The target is a prealbumin-like fold domain-containing protein from Lactobacillales.

Target sequence: KTGSVVLNKTDGDTGKTLAGAVFDLYKKNGTKIASGLTTDAKGQIKVNDLKPGDYYFVETAAPAGYELNDSKLNFTVELQTTAKVATVSATNAEKTGSVVLNKTDSD

Starting nanobody, numbered sequentially rather than by an antibody scheme: QLQLVESGGGLVQAGGSLRLSCTASGSADDMGWFRQGPGKEREFVAVISWDGSETYYVDSVKGRFTISRDNAKNTLYLQMNSLKSEDTAVYYCAAWAFINGIQRAYWGKGTRVTVSS

Nothing here is measured: all structures and effects on binding are computed predictions.

## Round 1

Are Y56H and I99F likely to make the binder stickier? Yes, likely stickier, and this variant becomes the running best. Tyr56 rests against target Ala41, whereas the smaller His56 hydrogen-bonds to that residue's backbone. Position 99 makes no lasting contact in either form, though binder Ile102 now meets target Val47. Either change could be responsible.

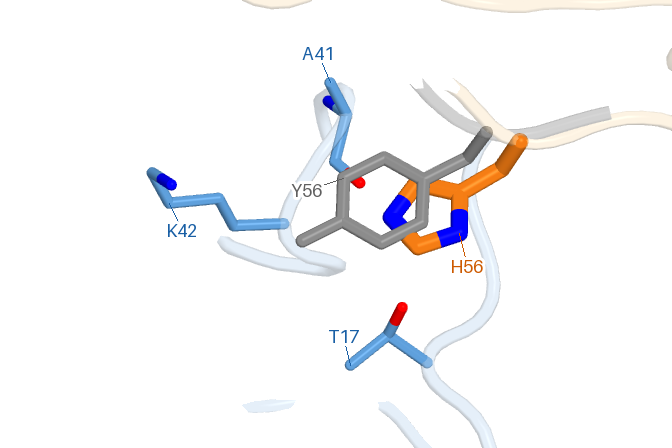
Y56H, with the old side chain gray, the new one orange, and target Thr17, Ala41 and Lys42 blue. Throughout, dashed lines are the polar contacts of just the one model drawn; only those that persist from model to model count as bonds in the text.

## Round 2

If D30F and S49M are introduced, is binding predicted to drop? Yes, sharply. Asp30 lies against target Asp40 and Ala41 and hydrogen-bonds to the latter's backbone, while Ser49 grazes target Ala41. With two bulkier, nonpolar replacements, the binder has no reliable placement. Crowding or the missing hydrogen bond may be why.

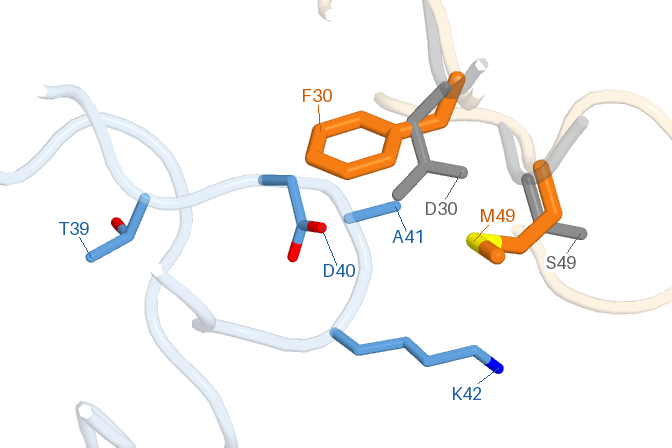
D30F and S49M overlaid on the earlier pose, with target Thr39, Asp40, Ala41 and Lys42.

## Round 3

Do A28V and E54V improve predicted binding, or are they a liability? They improve it, and both are kept. Position 28 stays out of steady contact. Val54 gives up the salt bridge from Glu54 to target Lys42 and only brushes target Ala41, while binder Gln103 gains a hydrogen bond to target Asp40. The bridge may have been worth little, since pairing charges means stripping water from them.

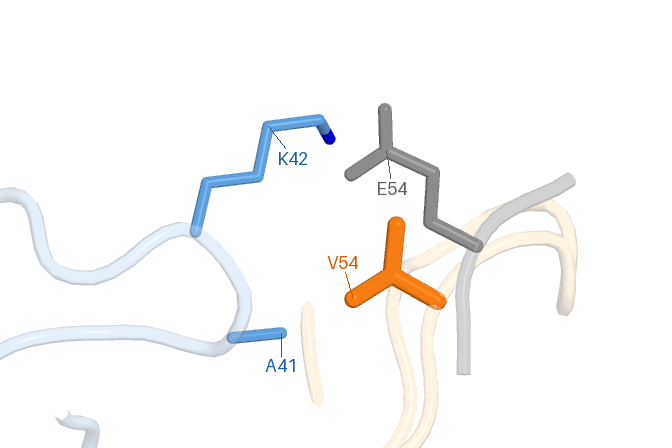
E54V beside target Ala41 and Lys42.

## Round 4

Would swapping the running best for the T55I variant improve our hit? Yes, it is a predicted improvement and carries forward. Neither Thr55 nor Ile55 holds a contact with the target, but neighboring Val54 now settles against target Lys42. The benefit is probably indirect, perhaps through the shape of this stretch of the binder.

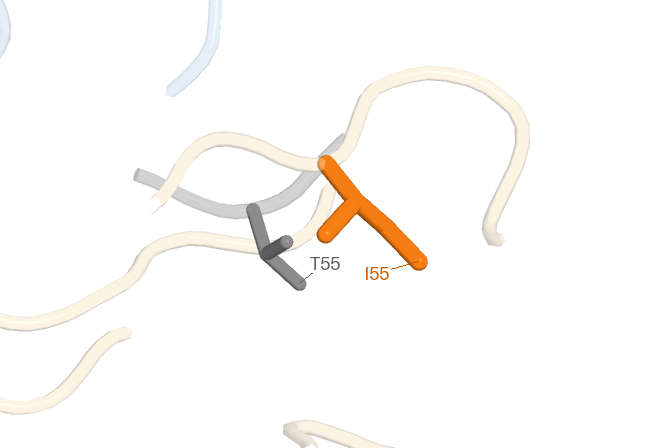
T55I, with no target residue near enough to draw.

## Round 5

Do V54Y and N100S hurt or help predicted binding? Neither, so the running best stands. Tyr54 keeps valine's contact with target Lys42, adds target Ala41 and hydrogen-bonds to target Thr17. However, binder His56 loses the bond it now makes to that threonine, and Ser100 drops the faint contact of Asn100 with target Asp49. These and other gains and losses may cancel.

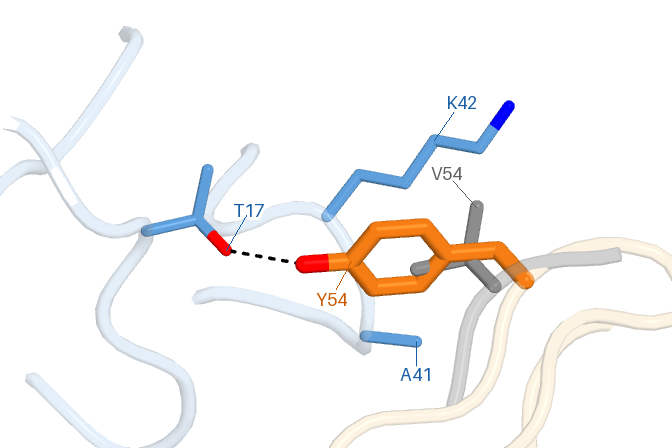
V54Y with target Thr17, Ala41 and Lys42.

## Round 6

Are F98D and Q103H likely to make the binder stickier? No, likely less sticky. Phe98 lies against target Lys46, and Asp98 makes no stable contact despite its complementary charge. His103 keeps the backbone pairing with that lysine but loses glutamine's hydrogen bond to target Asp40. Packing on target Leu37 and Lys42 also disappears, and the blame cannot be divided between the changes.

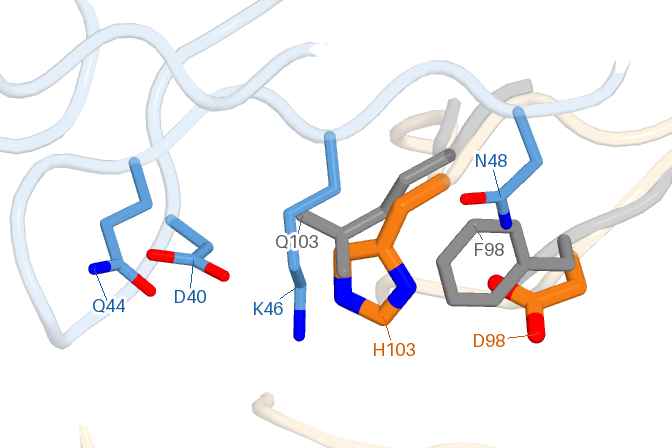
Q103H and F98D with target Asp40, Gln44, Lys46 and Asn48.

## Round 7

If F98P is introduced, is binding predicted to drop? Yes, steeply. Pro98 loses the contact with target Lys46, while binder Gln103 releases target Asp40 and binder Arg104 leaves target Leu37. Together with the aspartate variant, this suggests that the lysine's long hydrocarbon stem suits a broad, nonpolar partner. Proline may also distort the binder's loop.

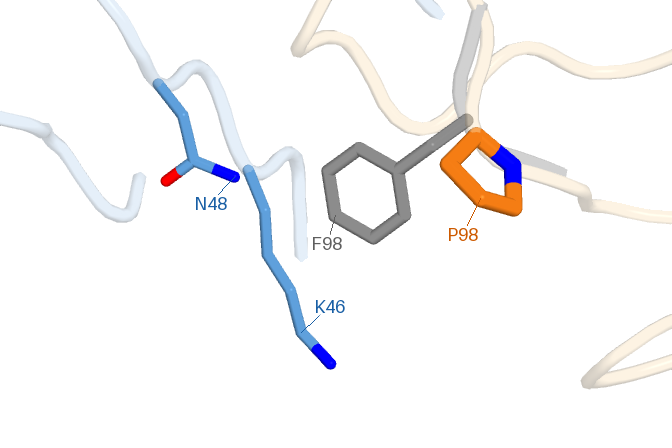
F98P beside target Lys46 and Asn48.

## Round 8

Do I102L and A105S improve binding, or are they a liability? They are a large predicted liability. Ile102 touches target Leu37 and Val47, and Leu102 trades the former for target Ala34. Ser105 hydrogen-bonds to target Thr38, where alanine simply packs. Binder Gln103 gains contacts, but binder Arg104 also leaves target Leu37. Uncovering that leucine may matter, though the contacts hardly explain so large a fall.

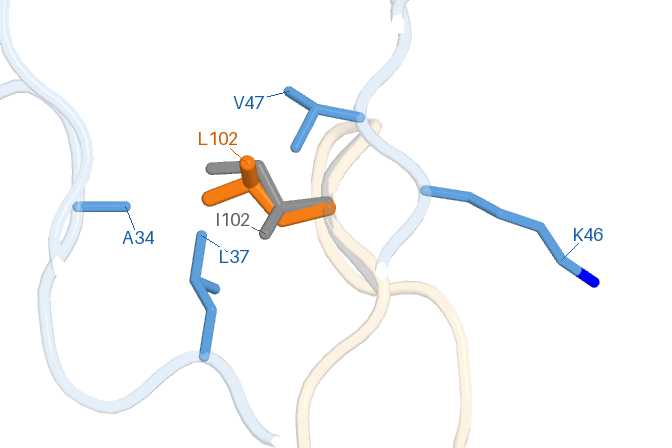
I102L among target Ala34, Leu37, Lys46 and Val47.

## Round 9

Would swapping the running best for the G101N variant improve our hit? No, it is predicted to be a lateral move and is not kept. Asn101 preserves glycine's backbone hydrogen bond with target Asn48 and adds contact with target Asn48 and Asp49. The backbone seems to matter more here than the side chain.

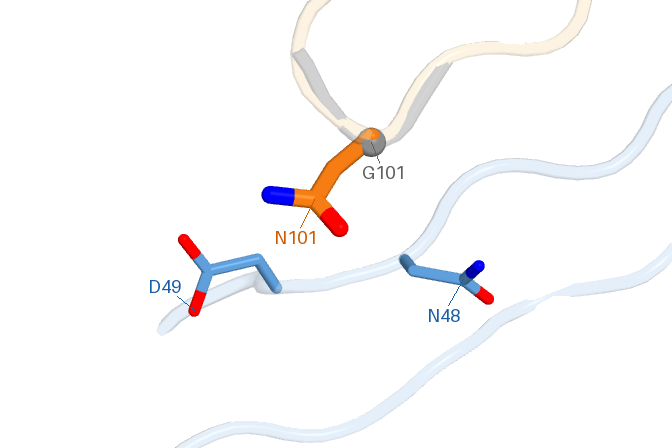
G101N beside target Asn48 and Asp49.

## Round 10

Does S49I hurt or help predicted binding? Neither, and Ser49 stays. Serine only skims target Ala41 and Lys42. Ile49 presses on that lysine, but binder Val54 loses its hold there, so one nonpolar contact apparently replaces another. A salt bridge from binder Glu41 to target Lys95 appears without any net benefit.

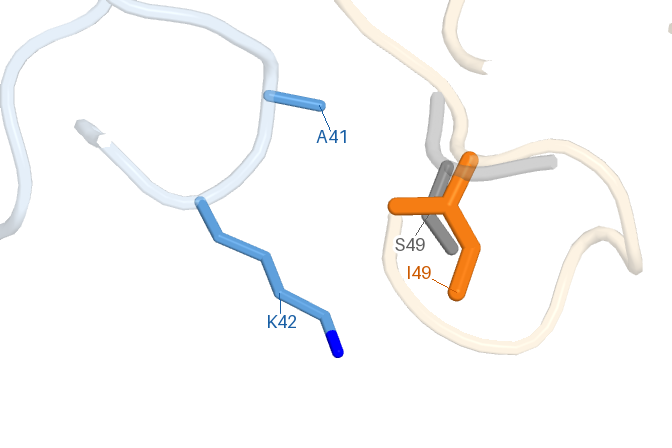
S49I near target Ala41 and Lys42.

## Round 11

Are D30H and G101Y likely to make the binder stickier? No, likely far less sticky. Asp30 and Gly101 bond to the backbones of target Ala41 and Asn48, respectively, and the variant yields no trustworthy complex. Histidine removes a negative charge close to target Asp40, but any relief from repulsion seems to be outweighed.

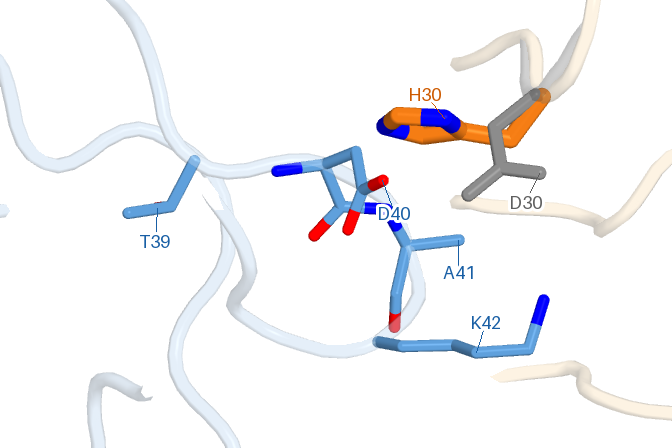
D30H overlaid on the earlier pose, with target Thr39, Asp40, Ala41 and Lys42.

## Round 12

If S49E and Q103L are introduced, is binding predicted to drop? Yes, greatly. No dependable bound arrangement emerges, so the reasons are tentative. Leucine cannot reproduce the side-chain hydrogen bond from Gln103 to target Asp40, and glutamate puts a larger, charged group where Ser49 hardly reaches the target.

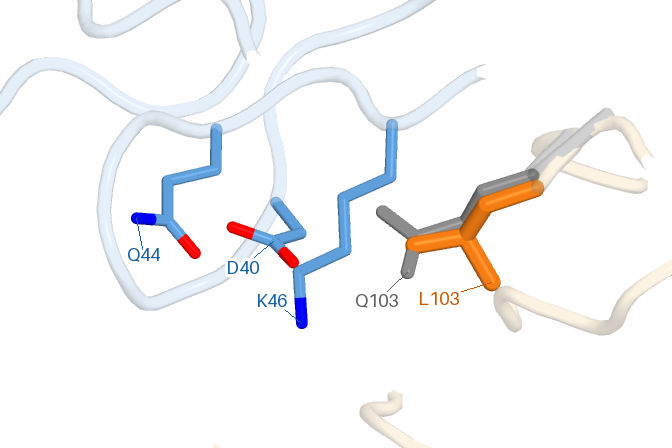
Q103L with target Asp40, Gln44 and Lys46.

## Round 13

Do V47F and W96K improve binding, or are they a liability? They are predicted to be a severe liability. Binder Val47 meets target Ala19 and Ala41, while Trp96 covers target Thr39 and Asp40 and bonds to the backbone of target Thr38. The variant cannot be placed with confidence. Lysine lacks tryptophan's flat surface, and phenylalanine may overfill valine's space.

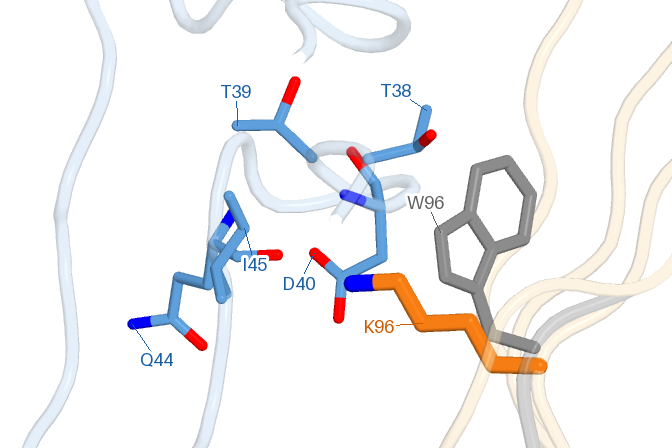
W96K overlaid on the earlier pose, with target Thr38, Thr39, Asp40, Gln44 and Ile45.

## Round 14

Would swapping the running best for the variant with G101E and R104I improve our hit? No, predicted binding is about level, and neither is adopted. Glu101 retains the backbone bond to target Asn48, adds another hydrogen bond to it and touches target Asp49. Ile104 loses arginine's bond to the backbone of target Ser35 and most of its contact with target Leu37. The effects may offset each other, or both may be small.

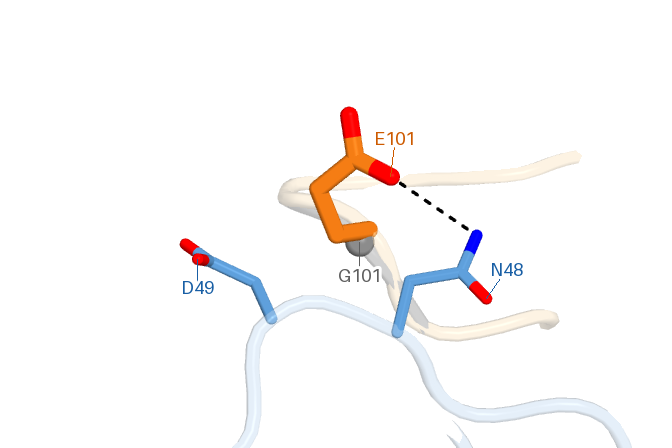
G101E beside target Asn48 and Asp49.

## Round 15

Do D30R and I102Y hurt or help predicted binding? They hurt badly. Arginine might be expected to attract target Asp40, yet no credible binding position is found. It may be too long for the site Asp30 occupies, or tyrosine may fit poorly where Ile102 meets target Leu37 and Val47.

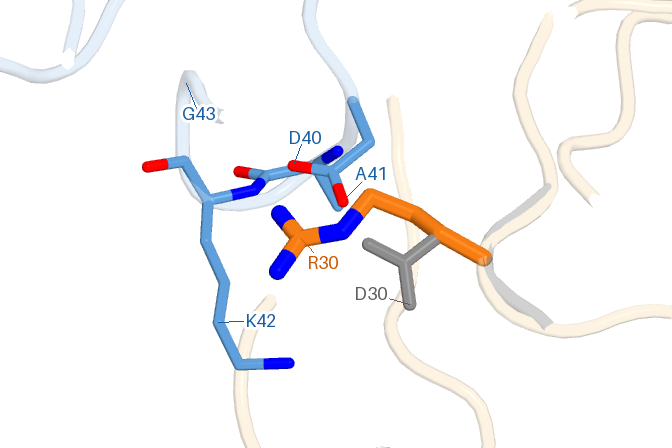
D30R overlaid on the earlier pose, with target Asp40, Ala41, Lys42 and Gly43.

## Round 16

Are D30M and R104W likely to make the binder stickier? No, likely much less sticky. The original residues hydrogen-bond to the target backbone at Ala41 and Ser35, and the variant's placement is uncertain. Arg104 proves replaceable in round 14, so suspicion falls on losing Asp30, although tryptophan's bulk could also be responsible.

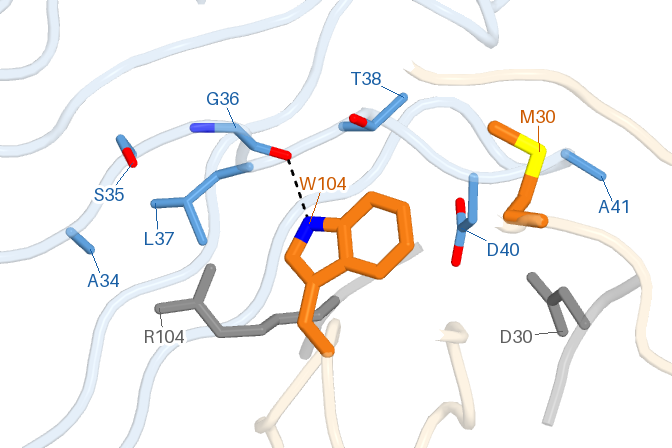
R104W and D30M with target Ala34 through Thr38, Asp40 and Ala41.

## Round 17

If I55T and H56Y are introduced, is binding predicted to drop? Yes, it is predicted to drop. Both restore starting residues. Tyr56 bonds to and rests on target Lys16, giving up histidine's bond to target Thr17, and binder Val47 leaves target Ala19. Position 55 still has no steady contact, but undoing the gain of round 4 may contribute.

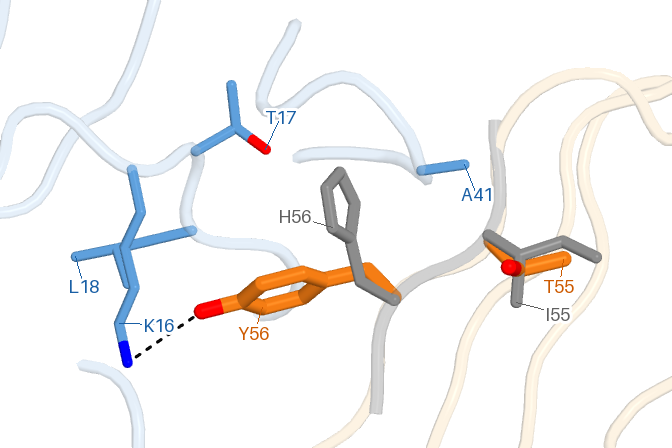
H56Y and I55T with target Lys16, Thr17, Leu18 and Ala41.

## Round 18

Do H56Y and F99Y improve binding, or are they a liability? They are a predicted liability. Tyr56 merely grazes target Thr17, where His56 makes a hydrogen bond, and neither residue at 99 engages the target. Binder Glu41 bridges to target Lys95 without rescuing the variant. The pattern points toward histidine at 56, though no round changes that position alone.

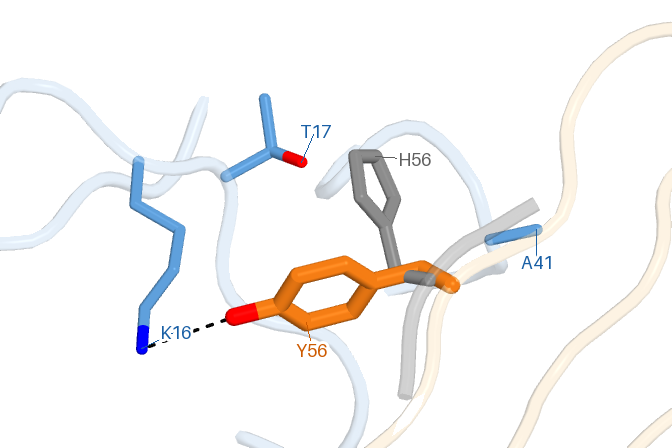
H56Y near target Lys16, Thr17 and Ala41.

## What the predictions favor

The overall best is the round 4 design, carrying A28V, E54V, T55I, Y56H and I99F. It is predicted to bind far better than the start, with a confidently modelled interface.

Final sequence: QLQLVESGGGLVQAGGSLRLSCTASGSVDDMGWFRQGPGKEREFVAVISWDGSVIHYVDSVKGRFTISRDNAKNTLYLQMNSLKSEDTAVYYCAAWAFFNGIQRAYWGKGTRVTVSS

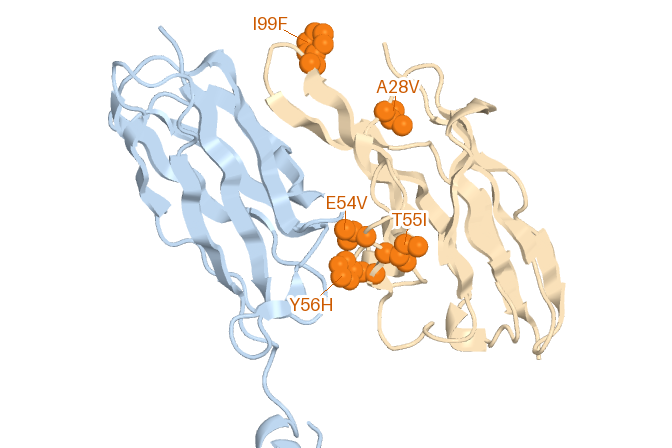
The final complex, with the target pale blue, the binder pale orange and side chains that differ from the start as orange spheres.

Much of the modelled interface rests on binder residues 96 to 105, which lie along the target's strands. The predictions favor aromatic Trp96 over target Thr39 and Asp40, aromatic Phe98 on target Lys46, and branched, nonpolar Ile102 on target Leu37 and Val47. They also favor polar Gln103 bonding to target Asp40 and small Ala105 against target Thr38. Binder position 101 pairs through its backbone and accepts glycine, asparagine or glutamate.

Around the target's Ala41 and Lys42 loop, they favor keeping binder Asp30 despite the like charge nearby: every variant replacing it fares far worse, though each has a second change. Compact valines suit binder positions 47 and 54, His56 offers a hydrogen bond to target Thr17, and Ile55 appears to help indirectly.

The predictions argue against proline at binder position 98. Less certainly, because the changes come in pairs, they disfavor charge at 96 or 98, tyrosine at 56, and replacing Ile102 or Gln103. Extra contacts from larger side chains at 49, 54 or 101 bring no predicted gain.